# Substitutions in a minibinder against a DUF6884 domain-containing protein

The target is a bacterial DUF6884 domain-containing protein.

Target sequence: MSAHHRVYLVSCVSQKTPYPNRAGDLYVSPLFRKARAYVLKSGSPWFILSAEHGLVHPDDVLDPYEKTLNNMRAAERRAWAEKVQYQMETMLPDADEIVLFAGQRYREYIESWLRRRFASVQVPMRGLQIGKQLQWLSENEPC

Starting binder sequence: QVAYWEAVLRGQEERLAAMQRRIAQLDPGSRKAIFLQESYDDLAERYRAVQRFYEAARRAAAQ

Here is the predicted structure of the unmutated complex.
């Protein structure tokens, strides 16, 4: 009955299968696949940050979509973050730590809420360019 | 496989019920209620999609 020590949040990517799929299998970029491999190896719960749906369980079935936070105005990203906050209140299990594998646009309006709610929030790949993110995921193992 | 998708459906049913209970506690028309209702409707659509995967798995198992 130990509480979950850690929960992972992984942001979506634009590249998706052309057909409905489990959310964990929908996103097909090398970056997403490496992040998925990392979190699956950890054995910890993980969730996906979707531009279309907000917080998504990896076993939910989703249609492919084109929406991306990168193309949203700040007001739209704030509204997205508000939706995600309410979803996290109902969906996230208790945990000591949140680990974000998510770009700045996905983090910017939810990170402070996470830091108020959870004892620890880590952003291991903060500031890294794509090639360095791929390298980080290849070279590190979850604790 | 049938057992996997059945577990997914059960988990989604629990999430839908939890959202419904939370919405019932909120002032109608509040921002939180509006966002959670949209999230509920979205999850219900995802639930119907998983039902299709579940039924396909059942047909495959029945041969």
């Amino acid at each position: 009955m130990s509480a979950h020590h850690r929960v992972y949040l992984v942001s979506c990517v634009s590249q998706k299968t052309p057909y409905p799929n489990r959310a964990g299998d929908l996103y097909v970029s090398p970056l997403f696949r490496k992040a998925r491999a990392y979190v699956l190896k950890s054995g910890s719960p993980w969730f996906i940050l979707s531009a279309e749906h907000g917080l998504v369980h990896p076993d939910d079935v989703l249609d492919p979509y084109e929406k991306t936070l990168n193309n949203m105005r700040a007001a739209e990203r704030r509204a997205w973050a508000e939706k995600v906050q309410y979803q996290m209140e109902t969906m996230l299990p208790d945990a000591d730590e949140i680990v974000l594998f998510a770009g700045q646009r996905y983090r910017e309006y939810i990170e402070s809420w996470l830091r108020r709610r959870f004892a620890s929030v880590q952003v291991p790949m903060r500031g890294l360019q794509i090639g360095k993110q791929l390298q980080w995921l290849s070279e590190n193992e979850p604790c | 496989q049938v057992a996997y998708w059945e577990a997914v459906l059960r988990g989604q049913e629990e999430r839908l019920a939890a959202m419904q209970r939370r919405i019932a506690q909120l002032d109608p028309g509040s921002r939180k209620a509006i966002f959670l209702q949209e999230s509920y409707d979205d999850l219900a659509e995802r639930y119907r999609a998983v039902q299709r995967f579940y039924e396909a798995a059942r047909r495959a198992a029945a041969q």

All structures and outcomes described here are computed predictions, and none comes from an experiment.

Trial 1. A49L enlarges an alanine on the binder's second helix that rests against target V61. The substitution is predicted to be helpful and is carried forward in the running best. Leucine keeps the V61 contact and also reaches target L62, so the gain probably comes from covering more of this loop's nonpolar surface.

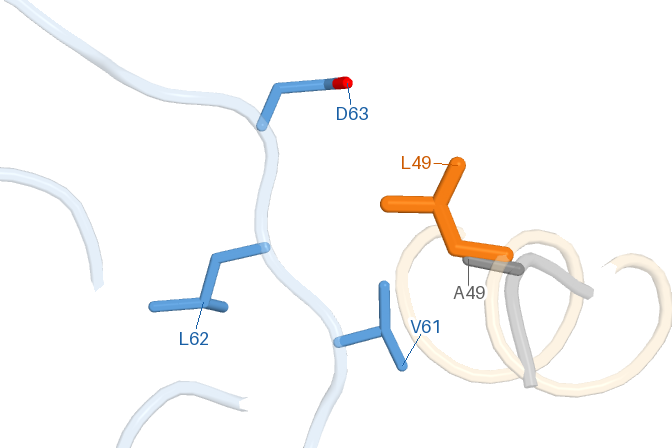
A49L, with the old side chain in gray, the new one in orange and target V61, L62 and D63 in blue. These views use one predicted model apiece and draw its polar contacts as dashes; the description keeps to bonds found in a majority of the models.

Trial 2. Q12K replaces a first-helix glutamine that hydrogen-bonds to target D60. The variant is predicted to bind more weakly than the running best. Lysine forms a salt bridge with D60, but binder R15 already pairs with that carboxylate, and a second charge may add too little to replace the neutral hydrogen bond.

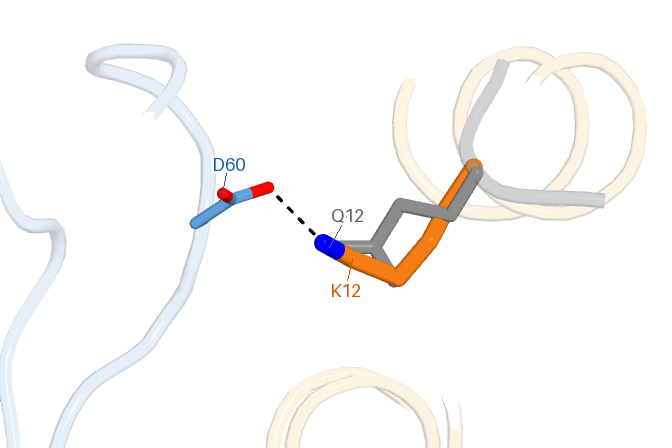
Q12K beside target D60.

Trial 3. R31E reverses the charge of a second-helix arginine that forms a salt bridge with target E82. It is predicted to be very harmful. The glutamate sits close to E82, which likely turns an attraction into a repulsion.

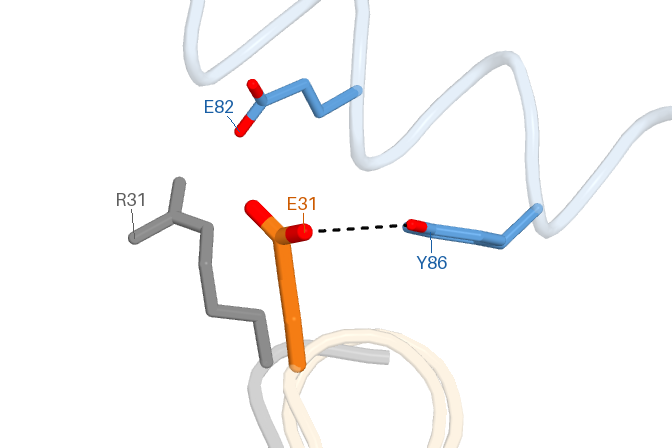
R31E with target E82 and Y86.

Trial 4. R46N changes a second-helix arginine that lies against target D60 and L62 and pairs with the charge of D60. The variant comes out far behind in the prediction. It has no reliably modelled placement, so its contacts cannot be read, but a short polar amide plausibly cannot supply the packing of arginine's long stem.

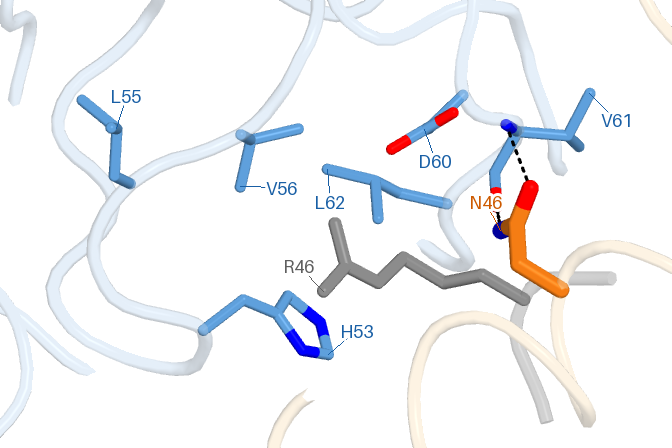
R46N among target H53, D60, V61 and L62.

Trial 5. V8Y puts an aromatic ring in place of a first-helix valine that touches target D59. This is predicted to diminish binding sharply. Tyrosine hydrogen-bonds to target H57 and D60, but binder R15 loses its salt bridge to D60, and binder Y4 and W5 lose contacts with target R22 and V61, respectively. The bulky ring appears to gain its bonds at the expense of more valuable ones.

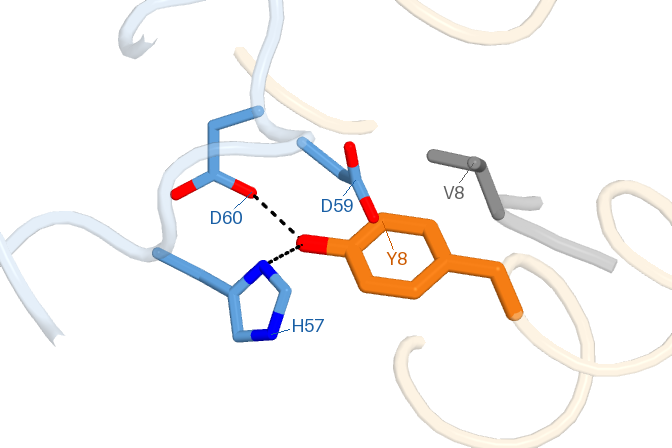
V8Y with target H57, D59 and D60.

Trial 6. V8I adds just one carbon to the same valine beside target D59. The change is predicted to be harmless but brings no gain, so valine stays. Isoleucine touches target R22 as well as D59, while binder Y4 loses its hydrogen bonds to both, and these effects may cancel.

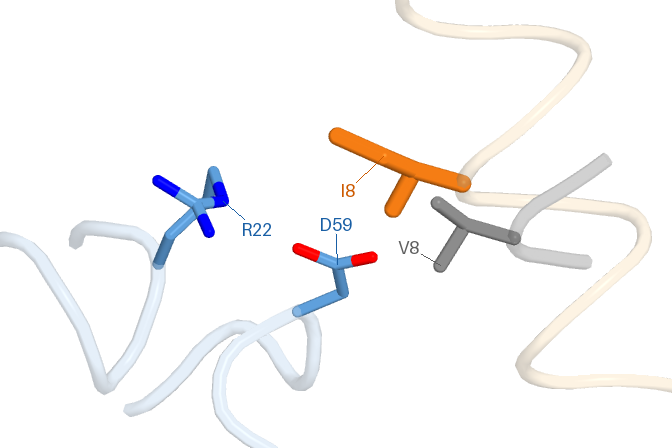
V8I next to target R22 and D59.

Trial 7. R46A trims the arginine that contacts target D60 and L62 to a methyl group. The variant is predicted to bind worse. Alanine still touches D60, but the salt bridge and the L62 contact are gone, and binder E45 now lies near the like charge of target D63. A new salt bridge from binder E38 to target K83 apparently cannot make up for an underfilled site.

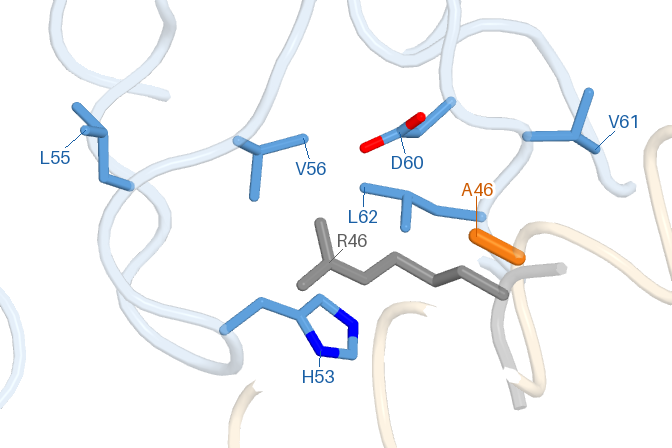
R46A among target H53, D60, V61 and L62.

Trial 8. Q12H exchanges the glutamine bonded to target D60 for histidine. It comes out behind the running best in the prediction. The ring touches D60 without a hydrogen bond, and binder Y4 and W5 lose contacts with target D59 and R22, respectively. Glutamine's flexible, neutral amide seems to fit here better than either replacement.

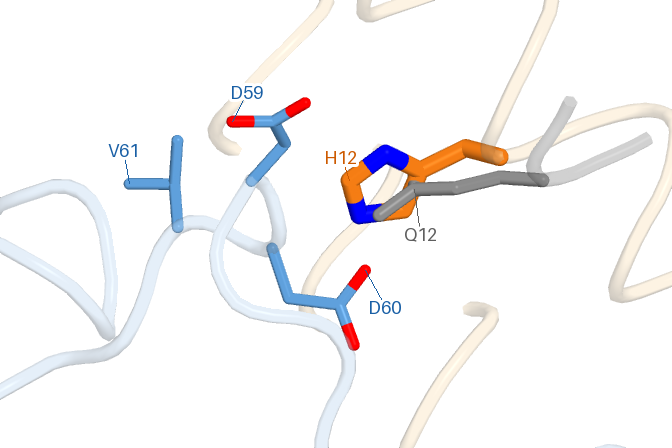
Q12H near target D59, D60 and V61.

Trial 9. R15K keeps the positive charge of a first-helix arginine that forms a salt bridge with target D60. The variant is predicted to bind much more weakly. Lysine loses the bridge and only grazes target H57. Charge alone seems insufficient, perhaps because the pairing needs arginine's longer reach and broad guanidinium group.

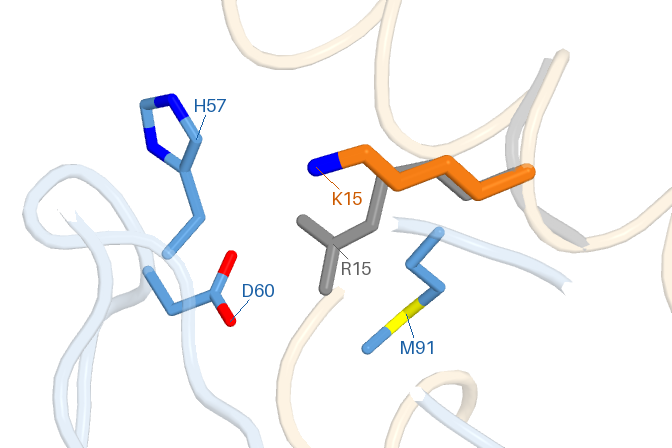
R15K with target H57, D60 and M91.

Trial 10. R31A removes the charged side chain that pairs with target E82. This is predicted to be harmful, though less so than R31E. Alanine makes only faint contact with target E82 and Y86. Together, the two variants suggest that losing the salt bridge has one cost and introducing a like charge adds another.

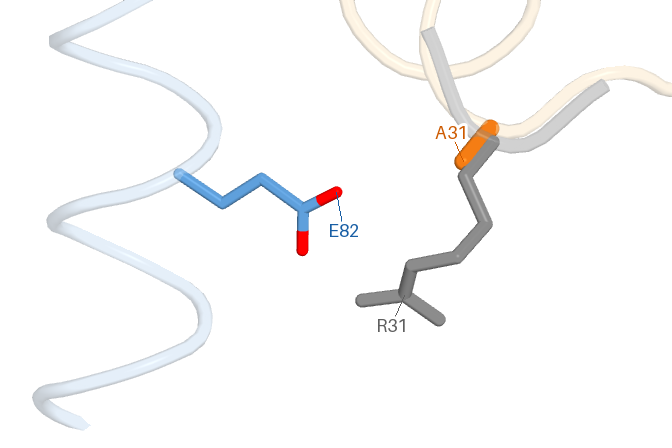
R31A beside target E82.

Trial 11. V50T swaps a methyl group for a hydroxyl on a second-helix valine that rests on target V61. The variant is predicted to bind more tightly, making A49L+V50T the running best. Threonine touches V61 just as valine does, so the contacts do not explain the gain.

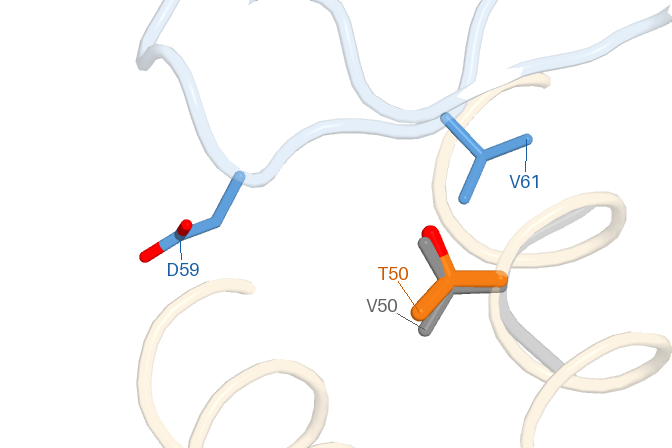
V50T with target D59 and V61.

Trial 12. R46I puts a branched hydrocarbon in place of the arginine that packs against target L62 and pairs with target D60. It is predicted to boost binding, and the running best becomes A49L+V50T+R46I. Isoleucine gives up the salt bridge but nestles against target H53, D60 and L62. Binder T50 also gains a hydrogen bond to the backbone of target V61, and binder F35 reaches target A79. Considered alongside asparagine and alanine, this suggests that position 46 needs nonpolar bulk more than charge.

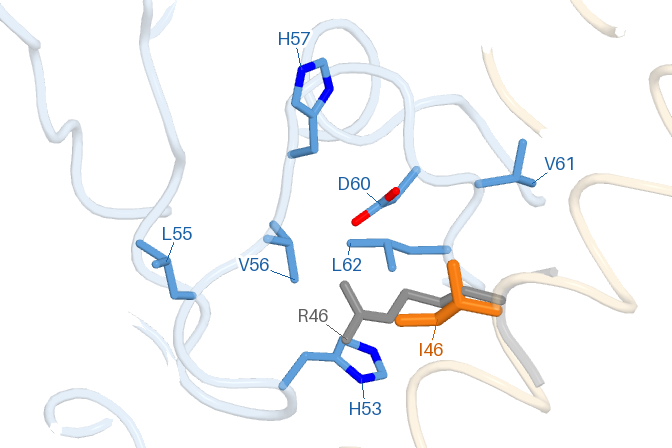
R46I among target H53, D60, V61 and L62.

Trial 13. D42Q lengthens and neutralizes a second-helix aspartate that touches and hydrogen-bonds to target H53. The variant comes out level with the running best in the prediction and is not kept. Glutamine bonds instead to target K83 and the backbone of target E52, while binder E38 gains a salt bridge to K83. One set of polar contacts seems to replace another of similar worth.

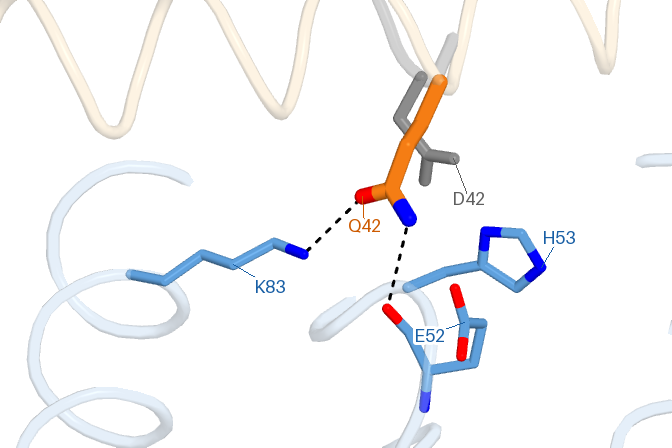
D42Q with target E52, H53 and K83.

Trial 14. W5Y shrinks a first-helix aromatic side chain that leans on target V61. Predicted binding is about the same, and tryptophan stays. Tyrosine hardly reaches V61, which suggests that this particular contact contributes little.

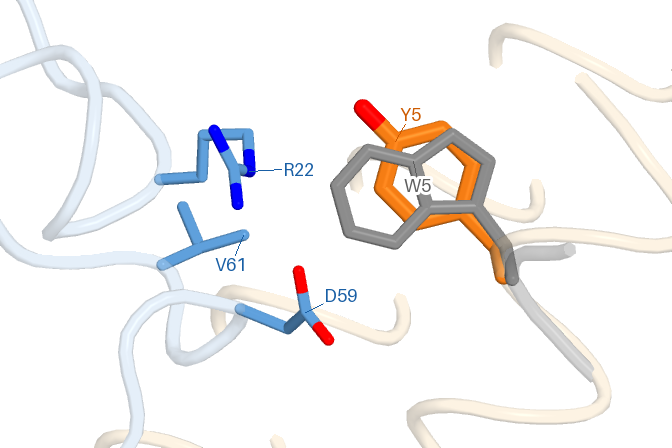
W5Y near target R22, D59 and V61.

Trial 15. F35R replaces a second-helix phenylalanine that lies across A79, E82, K83 and Y86 on a target helix. The variant is predicted to bind far worse. No dependable bound arrangement emerges. A likely reason is that a flexible, charged side chain cannot reproduce the flat ring's packing against Y86 and the hydrocarbon parts of its neighbors.

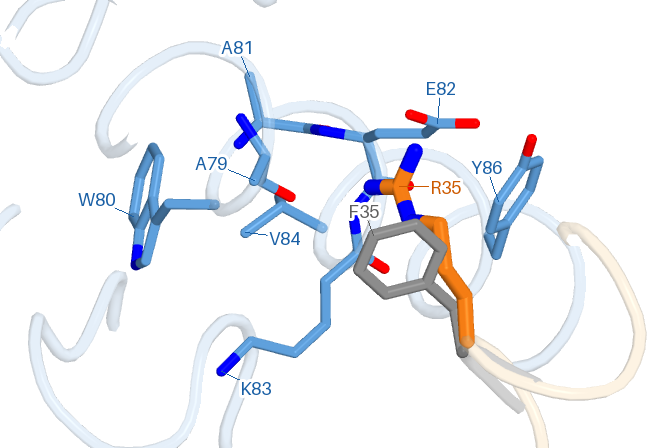
F35R, laid onto the earlier design's pose, with target A79, E82, K83 and Y86.

Trial 16. K32E reverses the charge of a second-helix lysine that lies along target Y86 and forms a salt bridge with target E89. It is predicted to be harmless, with no advantage, so lysine stays. Glutamate keeps the Y86 contact while sitting near the like charge of E89. The contacts do not show why this reversal is tolerated when R31E is not, although packing may matter more than charge here.

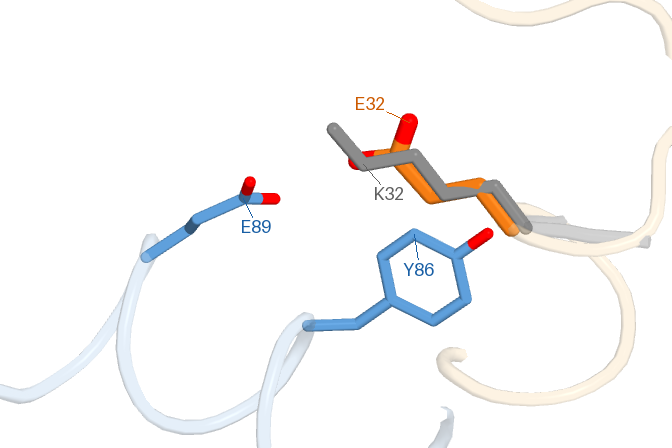
K32E beside target Y86 and E89.

Trial 17. R15Y replaces the arginine that pairs with target D60 and, in the running best, also touches target M91. The substitution is predicted to diminish binding greatly. The binder's position on the target becomes uncertain, plausibly because a neutral, rigid ring cannot restore the salt bridge.

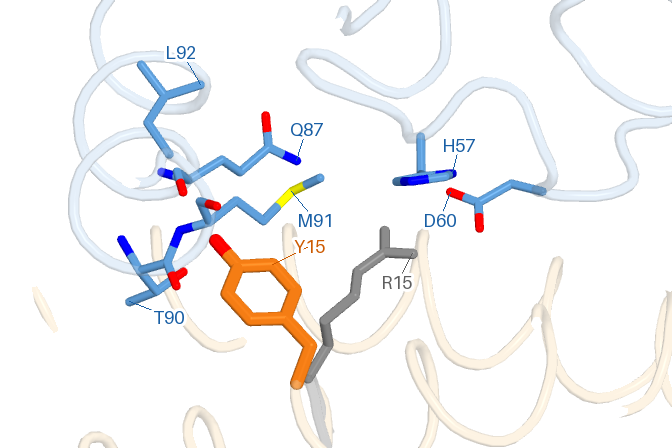
R15Y, laid onto the earlier design's pose, with target H57, D60 and M91.

Trial 18. M19G removes a first-helix side chain that only brushes target T90. The prediction shows essentially no change, and methionine is retained. Glycine has no consistent contact with the target, and there is probably little interaction to lose at this position.

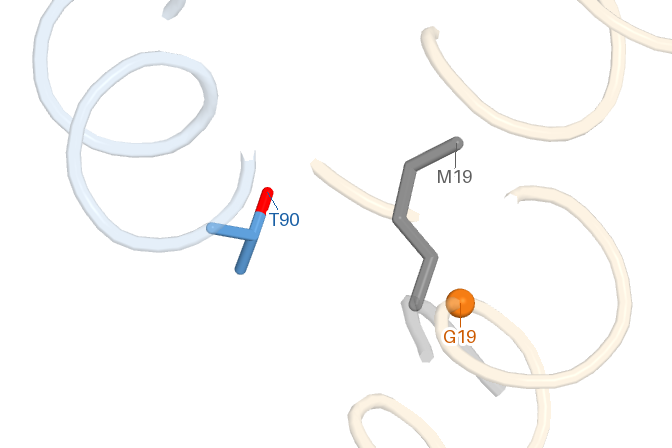
M19G near target T90.

Trial 19. R15V puts a short, branched side chain in place of the arginine that contacts target D60 and M91. The variant falls far behind in the prediction. It cannot be placed on the target with any certainty. Valine has neither the length nor the charge to pair with D60, and all three replacements at this position point to a need for arginine itself.

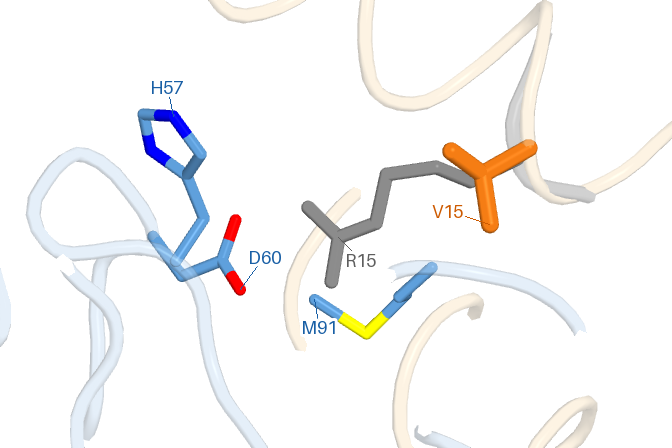
R15V, laid onto the earlier design's pose, with target H57, D60 and M91.

The best design overall is R46I+A49L+V50T, which is predicted to bind far better than the starting design and has a confidently modelled interface.

Final binder sequence: QVAYWEAVLRGQEERLAAMQRRIAQLDPGSRKAIFLQESYDDLAEIYRLTQRFYEAARRAAAQ

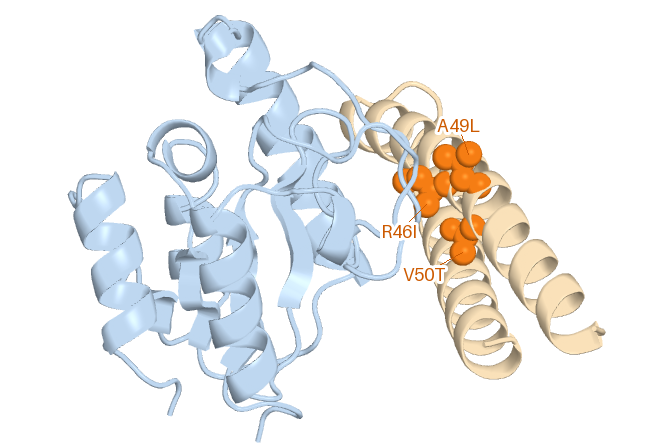
The whole final complex, with the target in pale blue, the binder in pale orange and the side chains that differ from the start as orange spheres.

The predictions favor a binder that combines specific polar contacts with nonpolar packing along the target loop from D59 to L62. On the binder's first helix, they favor arginine at 15 and glutamine at 12, both directed at target D60, and a compact valine or isoleucine at 8. On the second helix, they favor isoleucine at 46 and leucine at 49, which between them cover target H53, V61 and L62, and threonine at 50 beside the V61 backbone. Against the target helix, the preferred binder residues are phenylalanine at 35 for packing and arginine at 31 to pair with target E82.

Binder positions 5, 19, 32 and 42 each tolerate the one substitution tried. The predictions argue against replacing binder R15, even with lysine, and against lysine or histidine at 12, tyrosine at 8, alanine or an acid at 31, arginine at 35, and a small or short polar side chain at 46.